Nanobody design against a Spiruromorpha TPR_REGION domain-containing protein

Target, possibly a single domain of the protein: NVRIIEMAKIESTATTAEAERYRFEGNEHFRSFRYHNAIKSYTRSLECHETSPVLANRAQAYLNIKQYVLYFDLFKLK

Starting nanobody, numbered sequentially like the target: EVQLVESGGGLVQPGGSLRLSCTASGMIFRILEMGWYRQAPGNQRELAATIRSDGTTDYADSVKGRFTISRDKNTVYLQMNSLKPEDTAVYYCHLLYEGSRGVYGNYWGQGTQVTVSS

A model of the two together, with the target as the first chain:
């Protein structure tokens, strides 16, 4: 029980850390106006661990590429 | 809570000049880019000019040499010289910003009418 919880905690921490690395990478691309690369990094981050801030940033990167054409589910209701 | 206050539009004769300004305020950690887009009736909104945080500028081919974008802190200016009837449009200020660390957003002004007619 304690071992199972410890192993789950270790795995969750590693997955969260990996997601954070991709989020940081995506932010670096975004601040440099490399939106396609930002989208790739944010997508990898979300595959590791889904968070609302990363979803929103990826949506923003999509909007910046086209400004009119592409929508994420979070923004369709506009 | 971001706001953009635009000013400087109006009616001018061909060959005239106008200076647009737009001031950003609110919860802004840093500004990445500011600029002006324009939309004539029946057309899609198009880029006129942008200026990035590193000073890099970009202009539509149709305005190069006639429009100059500059920025002072949270205010962006568009000096429009040698205006032509085809410059007639609503000009929208645009802000790309970091609201809090690592959280990005875009914000659009309400628009200011520029009319070039004799």

All structures and binding effects described here were predicted by computation, not measured.

1. Serine in place of Arg52, in CDR2, appeared to impair predicted binding severely. The arginine had rested against the target's Phe33, and the variant could not be placed reliably. A long, cationic side chain can cover an aromatic ring, which may have mattered here. The starting design remained the template.

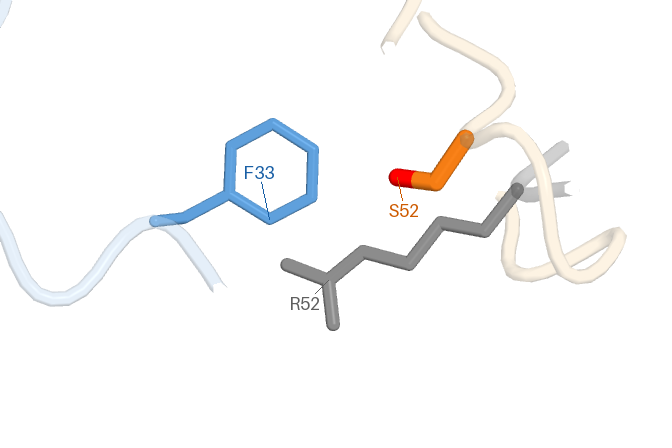
Serine in place of Arg52 near target Phe33, with the old side chain gray, the new one orange and target residues blue. The close-ups each come from a single predicted structure, whose polar contacts are dashed; the discussion ignores those that don't recur across predictions.

2. Glutamate in place of Leu32 (CDR1) and lysine in place of Gly102 (CDR3) yielded a far looser predicted binder, with no dependable pose. The leucine had lain against target Phe30 and Phe33, and the glycine's backbone had hydrogen-bonded to target Asn57. A charge beside those rings was plausibly costly, but either swap could have been responsible.

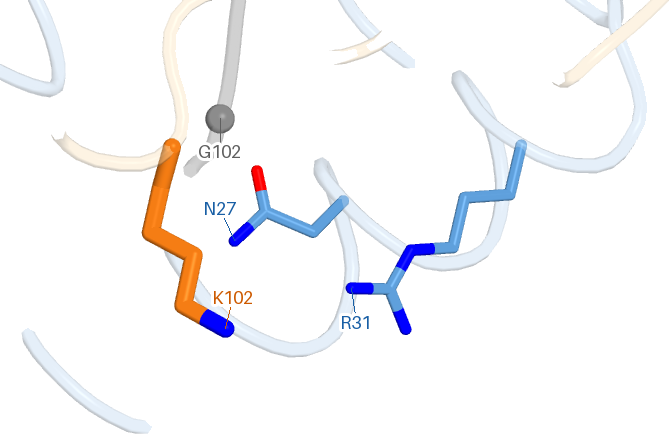
Lysine in place of Gly102, with target Asn27 and Arg31.

3. Against the template, glutamine in place of Tyr104 (CDR3) was predicted to be much worse. The tyrosine had nestled among target Asn27, Phe30, Arg31 and Asn57, hydrogen-bonding to all but Phe30. The variant's position was uncertain, suggesting that a flexible amide could not replace the ring.

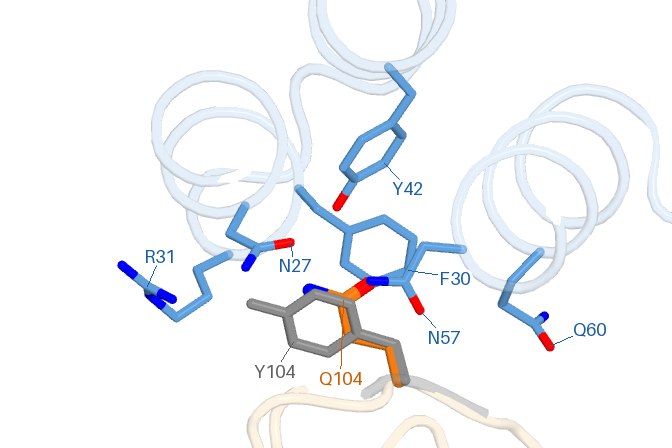
Glutamine in place of Tyr104, overlaid on the earlier pose, with target Asn27, Phe30, Arg31 and Asn57.

4. For histidine in place of Asp58 (CDR2) and aspartate in place of Gly99 (CDR3), the prediction was improved binding. Neither original residue had held a steady contact, nor did Asp99, while His58 grazed target Phe72. The pose shifted, and target Arg31 traded its hydrogen bond with the binder's Tyr104 for a salt bridge with Glu98 and contact with Arg30. The backbone of Gly102 also bonded to target Asn27. The gain may have come from this rearrangement, though neither swap could be credited alone. Both entered the template.

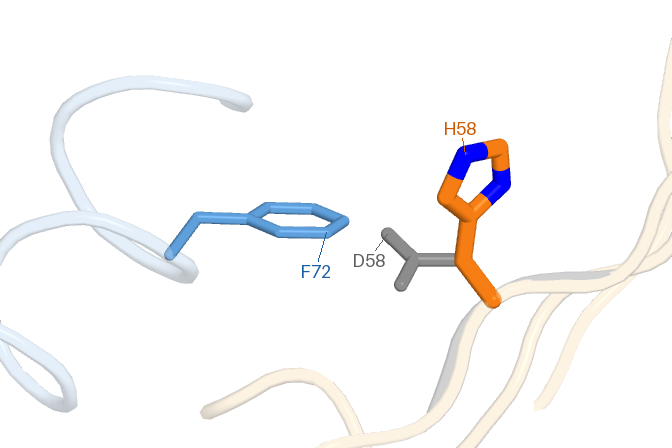
Histidine in place of Asp58 near target Phe72, with the old binder overlaid on the new pose.

5. With tyrosine in place of Leu96 (CDR3), the modelled complex seemed far more loosely bound. The leucine had contacted target Phe30. No trustworthy pose emerged for the tyrosine, so contacts could not explain the loss.

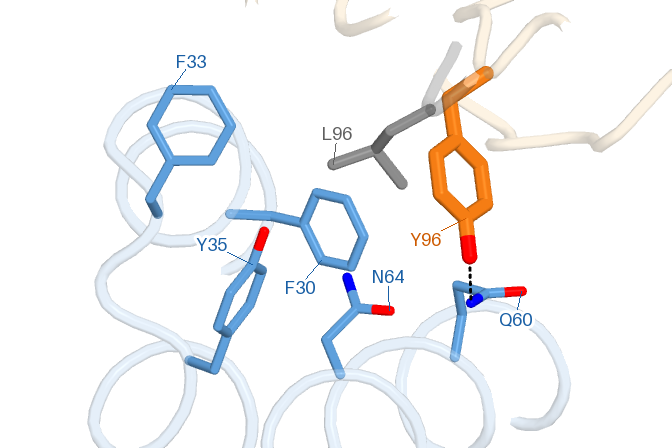
Tyrosine in place of Leu96, with target Phe30, Phe33 and Gln60.

6. With glutamate in place of Arg52 and isoleucine in place of Ser53, both in CDR2, the binder was expected to bind much worse. The arginine had leaned on target Phe33 and the serine had brushed it, but the variant found no convincing pose. An acid is a poor partner for an aromatic face, although the bulkier isoleucine may also have contributed.

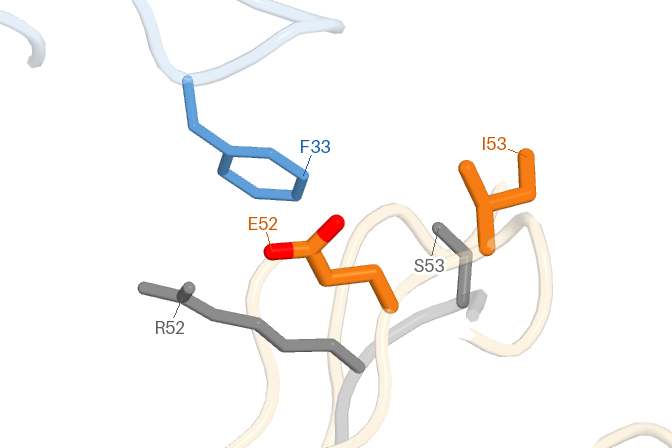
Glutamate in place of Arg52 and isoleucine in place of Ser53, with target Phe33.

7. Aspartate in place of Leu32 and phenylalanine in place of Tyr104 appeared to weaken predicted binding sharply. The leucine had covered target Phe30 and Phe33, while the tyrosine had contacted target Asn27, Phe30 and Asn57 and bonded to the Asn27 backbone. Without a reliable pose, the effects of the new charge and the missing hydroxyl could not be separated.

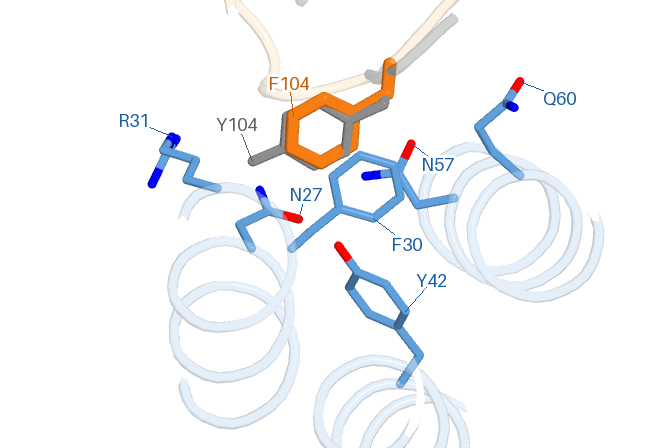
Phenylalanine in place of Tyr104, with target Asn27, Phe30, Arg31 and Asn57.

8. Tyrosine in place of Arg52 yielded a looser predicted binder. It lay against target Phe33 as the arginine had, so contact with that ring was evidently not enough. Arginine's charge or flexible reach may have suited the site better.

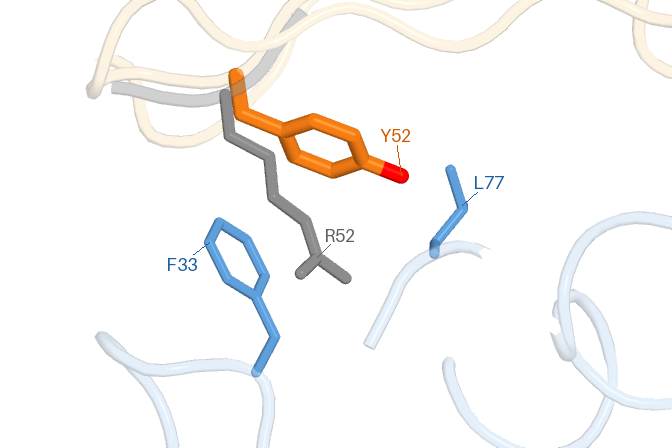
Tyrosine in place of Arg52, with target Phe33 and Leu77.

9. Relative to the template, tyrosine in place of Arg30 and arginine in place of Leu32, both in CDR1, were computed to be worse. Tyr30 made no lasting contact, ending the like-charge pairing of Arg30 with target Arg31. However, Arg32 recreated that pairing and gave up the leucine's contacts with target Phe30 and Phe33. The pose moved, bringing the binder's Asp54 onto Phe33 and breaking the bond from Tyr104 to the target's Asn27 backbone. Lost hydrophobic cover was a plausible cause, though neither swap was tested alone.

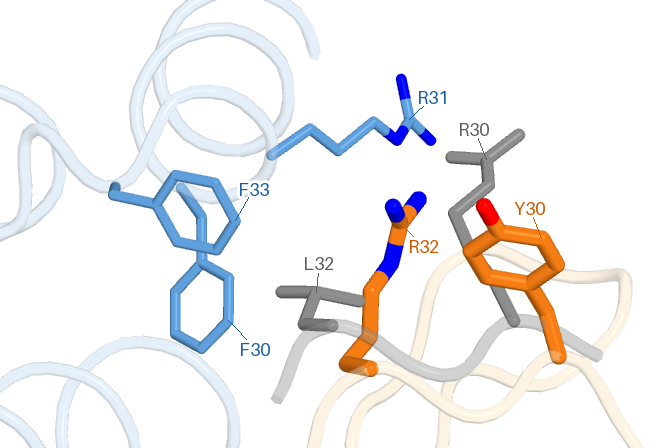
Tyrosine in place of Arg30 and arginine in place of Leu32, with target Phe30, Arg31 and Phe33.

10. For serine in place of Asn106 (CDR3), the model indicated improved binding. The asparagine had pressed against target Gln60, whereas the serine formed a backbone hydrogen bond with it, perhaps because a smaller side chain allowed a closer approach. Although Gly102 lost its bond to target Asn27, the variant became the template.

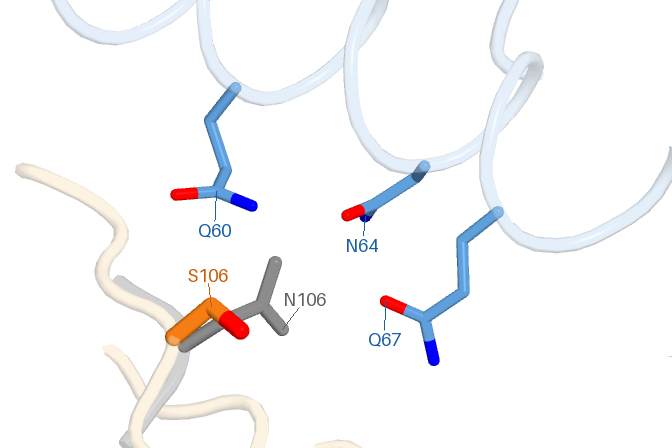
Serine in place of Asn106, with target Gln60, Asn64 and Gln67.

11. With phenylalanine in place of Tyr104, the predicted complex seemed more tightly bound. The ring stayed among target Asn27, Phe30, Arg31 and Asn57, and the backbone bond to Asn57 survived. Contact with target Gln60 and the tyrosine's bond to Asn27 disappeared, but Gly102 regained its own bond to Asn27. The site apparently needed the ring rather than the hydroxyl, which pointed to Asp32 as the likelier problem in round 7. Phe104 joined the template.

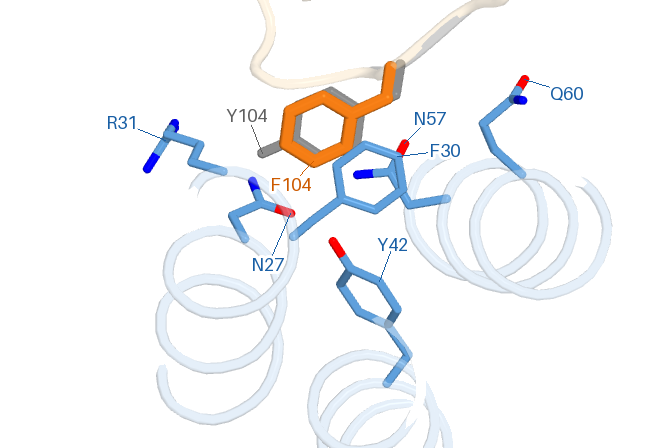
Phenylalanine in place of Tyr104, with target Asn27, Phe30, Arg31, Asn57 and Gln60.

12. With phenylalanine in place of Leu96, the binder was expected to bind about the same. The leucine had touched target Phe30 and Gln60, while the ring reached Phe30, Phe33 and Asn64. The binder's Arg30 and His94 gained contacts, but Leu32 left target Phe30, Val103 left target Pro53, and Ser106 lost its bond to Gln60. These changes may have cancelled out, and Leu96 stayed. Bulk alone seemed unlikely to explain round 5.

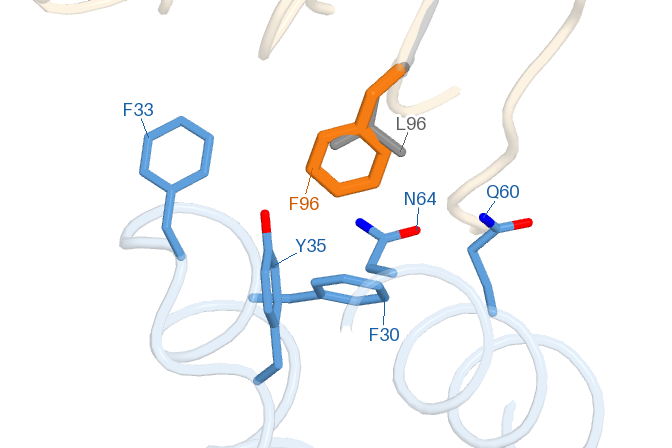
Phenylalanine in place of Leu96, with target Phe30, Phe33, Gln60 and Asn64.

13. Threonine in place of Glu98 and glutamine in place of Ser106, both in CDR3, appeared to impair computed binding greatly. Thr98 lost the salt bridge to target Arg31. Gln106 only skimmed target Gln60, Leu63 and Gln67, without the serine's backbone bond, and the framework's Tyr37 lost its hydrogen bond to Gln67. Either the missing charge or the longer side chain could have been to blame.

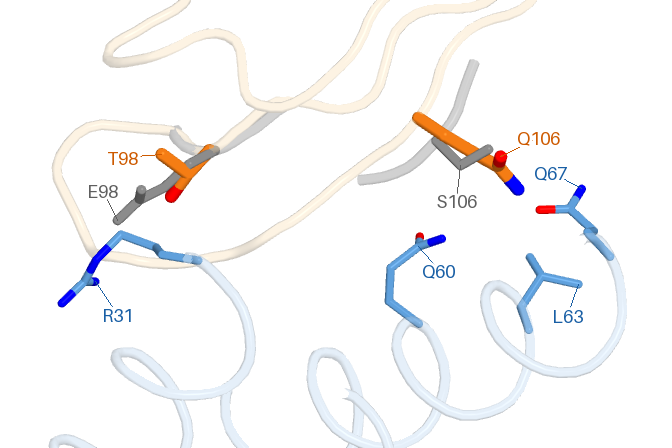
Threonine in place of Glu98 and glutamine in place of Ser106, with target Arg31, Gln60, Leu63 and Gln67.

14. Glycine in place of Ser106 yielded a predicted binder about equivalent to the template. The backbone bond to target Gln60 persisted, suggesting that smallness mattered more than the serine's hydroxyl. Ser106 was retained.

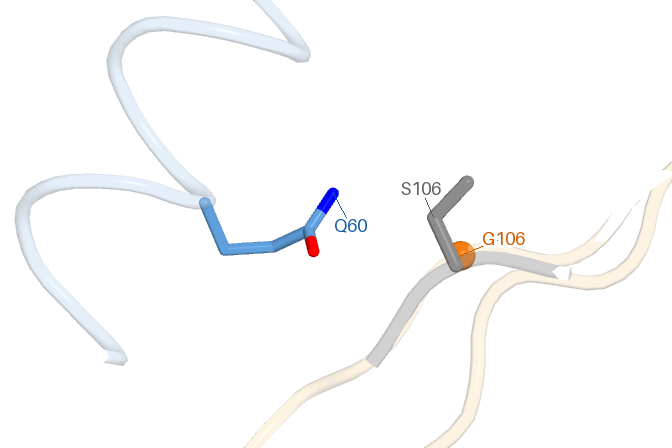
Glycine in place of Ser106, with target Gln60.

15. Compared with the template, glycine in place of Arg52 was predicted to be worse. The arginine had by then added a hydrogen bond with target Tyr68 to its Phe33 contact, while glycine scarcely reached Phe33. The binder's Leu32 also left Phe33, and Ser106 lost its bond to target Gln60. The contacts did not show why glycine cost less than serine had, though the templates differed.

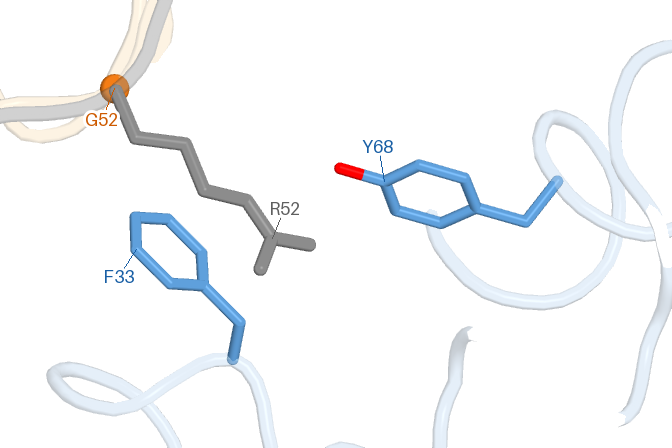
Glycine in place of Arg52, with target Phe33 and Tyr68.

16. For tyrosine in place of Glu98, the prediction was heavily impaired binding. The ring lay against target Arg31 but could not replace the salt bridge. The binder's Val103 also lost target Pro53, and Arg30 drew away from Arg31. Together with round 13, this suggested that position 98 needed its negative charge.

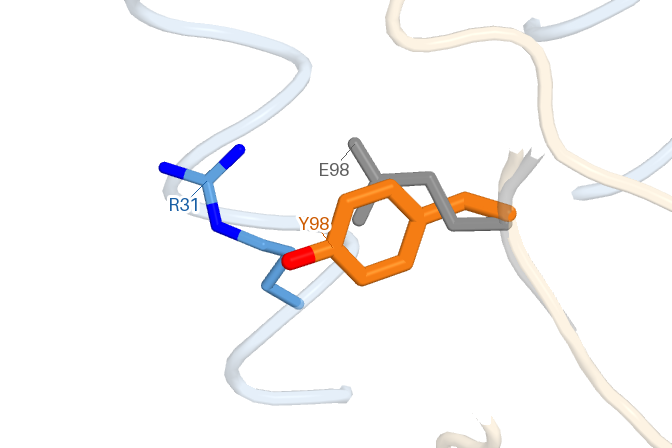
Tyrosine in place of Glu98, with target Arg31.

17. With tryptophan in place of Leu96 and histidine in place of Gly102, the modelled complex seemed about as tightly bound. Trp96 exchanged target Phe30 and Gln60 for Asn64, Gln67 and Tyr68, hydrogen-bonding to Asn64. His102 kept the backbone bond to target Asn57 but not to Asn27. The binder's Phe104 reached Gln60, while Leu32 lost target Phe33 and Ser106 lost its bond to Gln60. The trade looked even, and neither swap was kept.

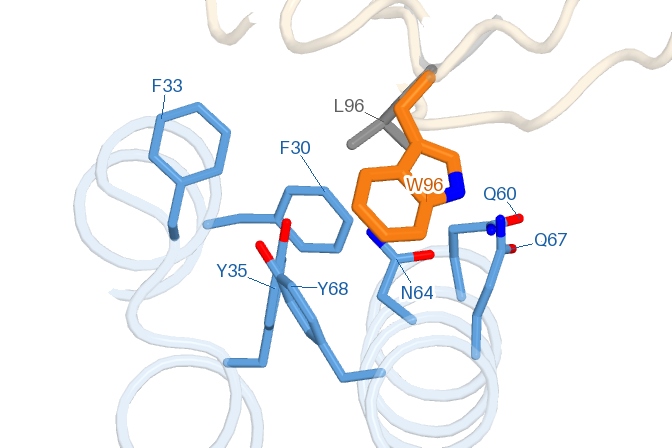
Tryptophan in place of Leu96, with target Phe30, Gln60, Asn64, Gln67 and Tyr68.

18. With aspartate in place of Gly102, the binder was expected to bind much as before. Asp102 formed a salt bridge with target Arg31 and kept the backbone bond to Asn57, but the bonds from position 102 to Asn27 and from Ser106 to Gln60 were lost. Another acid may have added little with Glu98 already present, and the template stood.

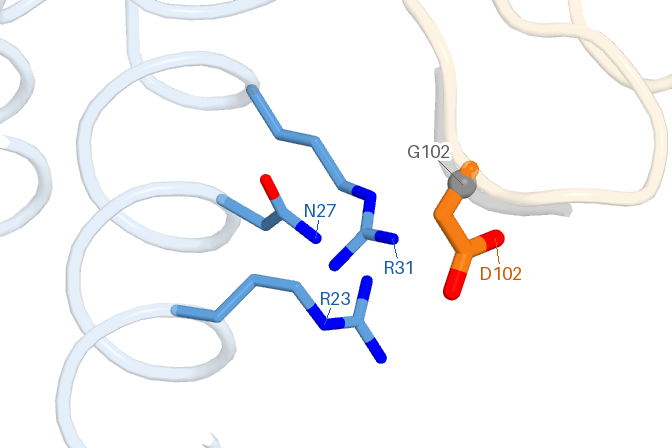
Aspartate in place of Gly102, with target Arg23, Asn27 and Arg31.

The best design came from round 11 and carried His58, Asp99, Phe104 and Ser106. It was predicted to bind far better than the starting nanobody, with a confidently modelled interface.

Final nanobody: EVQLVESGGGLVQPGGSLRLSCTASGMIFRILEMGWYRQAPGNQRELAATIRSDGTTHYADSVKGRFTISRDKNTVYLQMNSLKPEDTAVYYCHLLYEDSRGVFGSYWGQGTQVTVSS

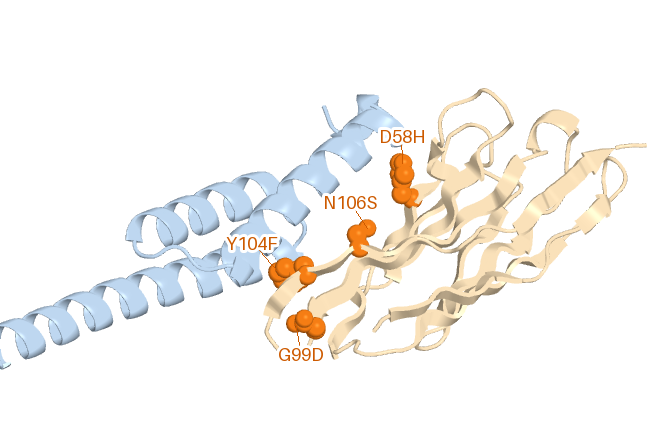
The final complex, with the target pale blue, the binder pale orange and the side chains that differ from the start as orange spheres.

The predictions favored a binder that covered the target's Phe30 and Phe33 and offered an acid to its Arg31. On the binder, that meant hydrophobic Leu32, Arg52 against target Phe33 and Tyr68, Glu98 for the salt bridge, and an aromatic ring at 104, preferably phenylalanine. Serine or glycine suited 106, beside target Gln60. His58, against target Phe72, and Asp99 were favored as a pair. Positions 96 and 102 were more tolerant, although no replacement beat leucine or glycine. The framework's Tyr37, Arg45 and Leu47 met target Gln67, Tyr71 and Phe72 but were never varied.

The predictions argued against replacing Arg52 or Glu98, and against tyrosine at 96 or glutamine at 104. Charged residues at 32, lysine at 102 and glutamine at 106 also looked unfavorable, though each was seen only alongside another swap.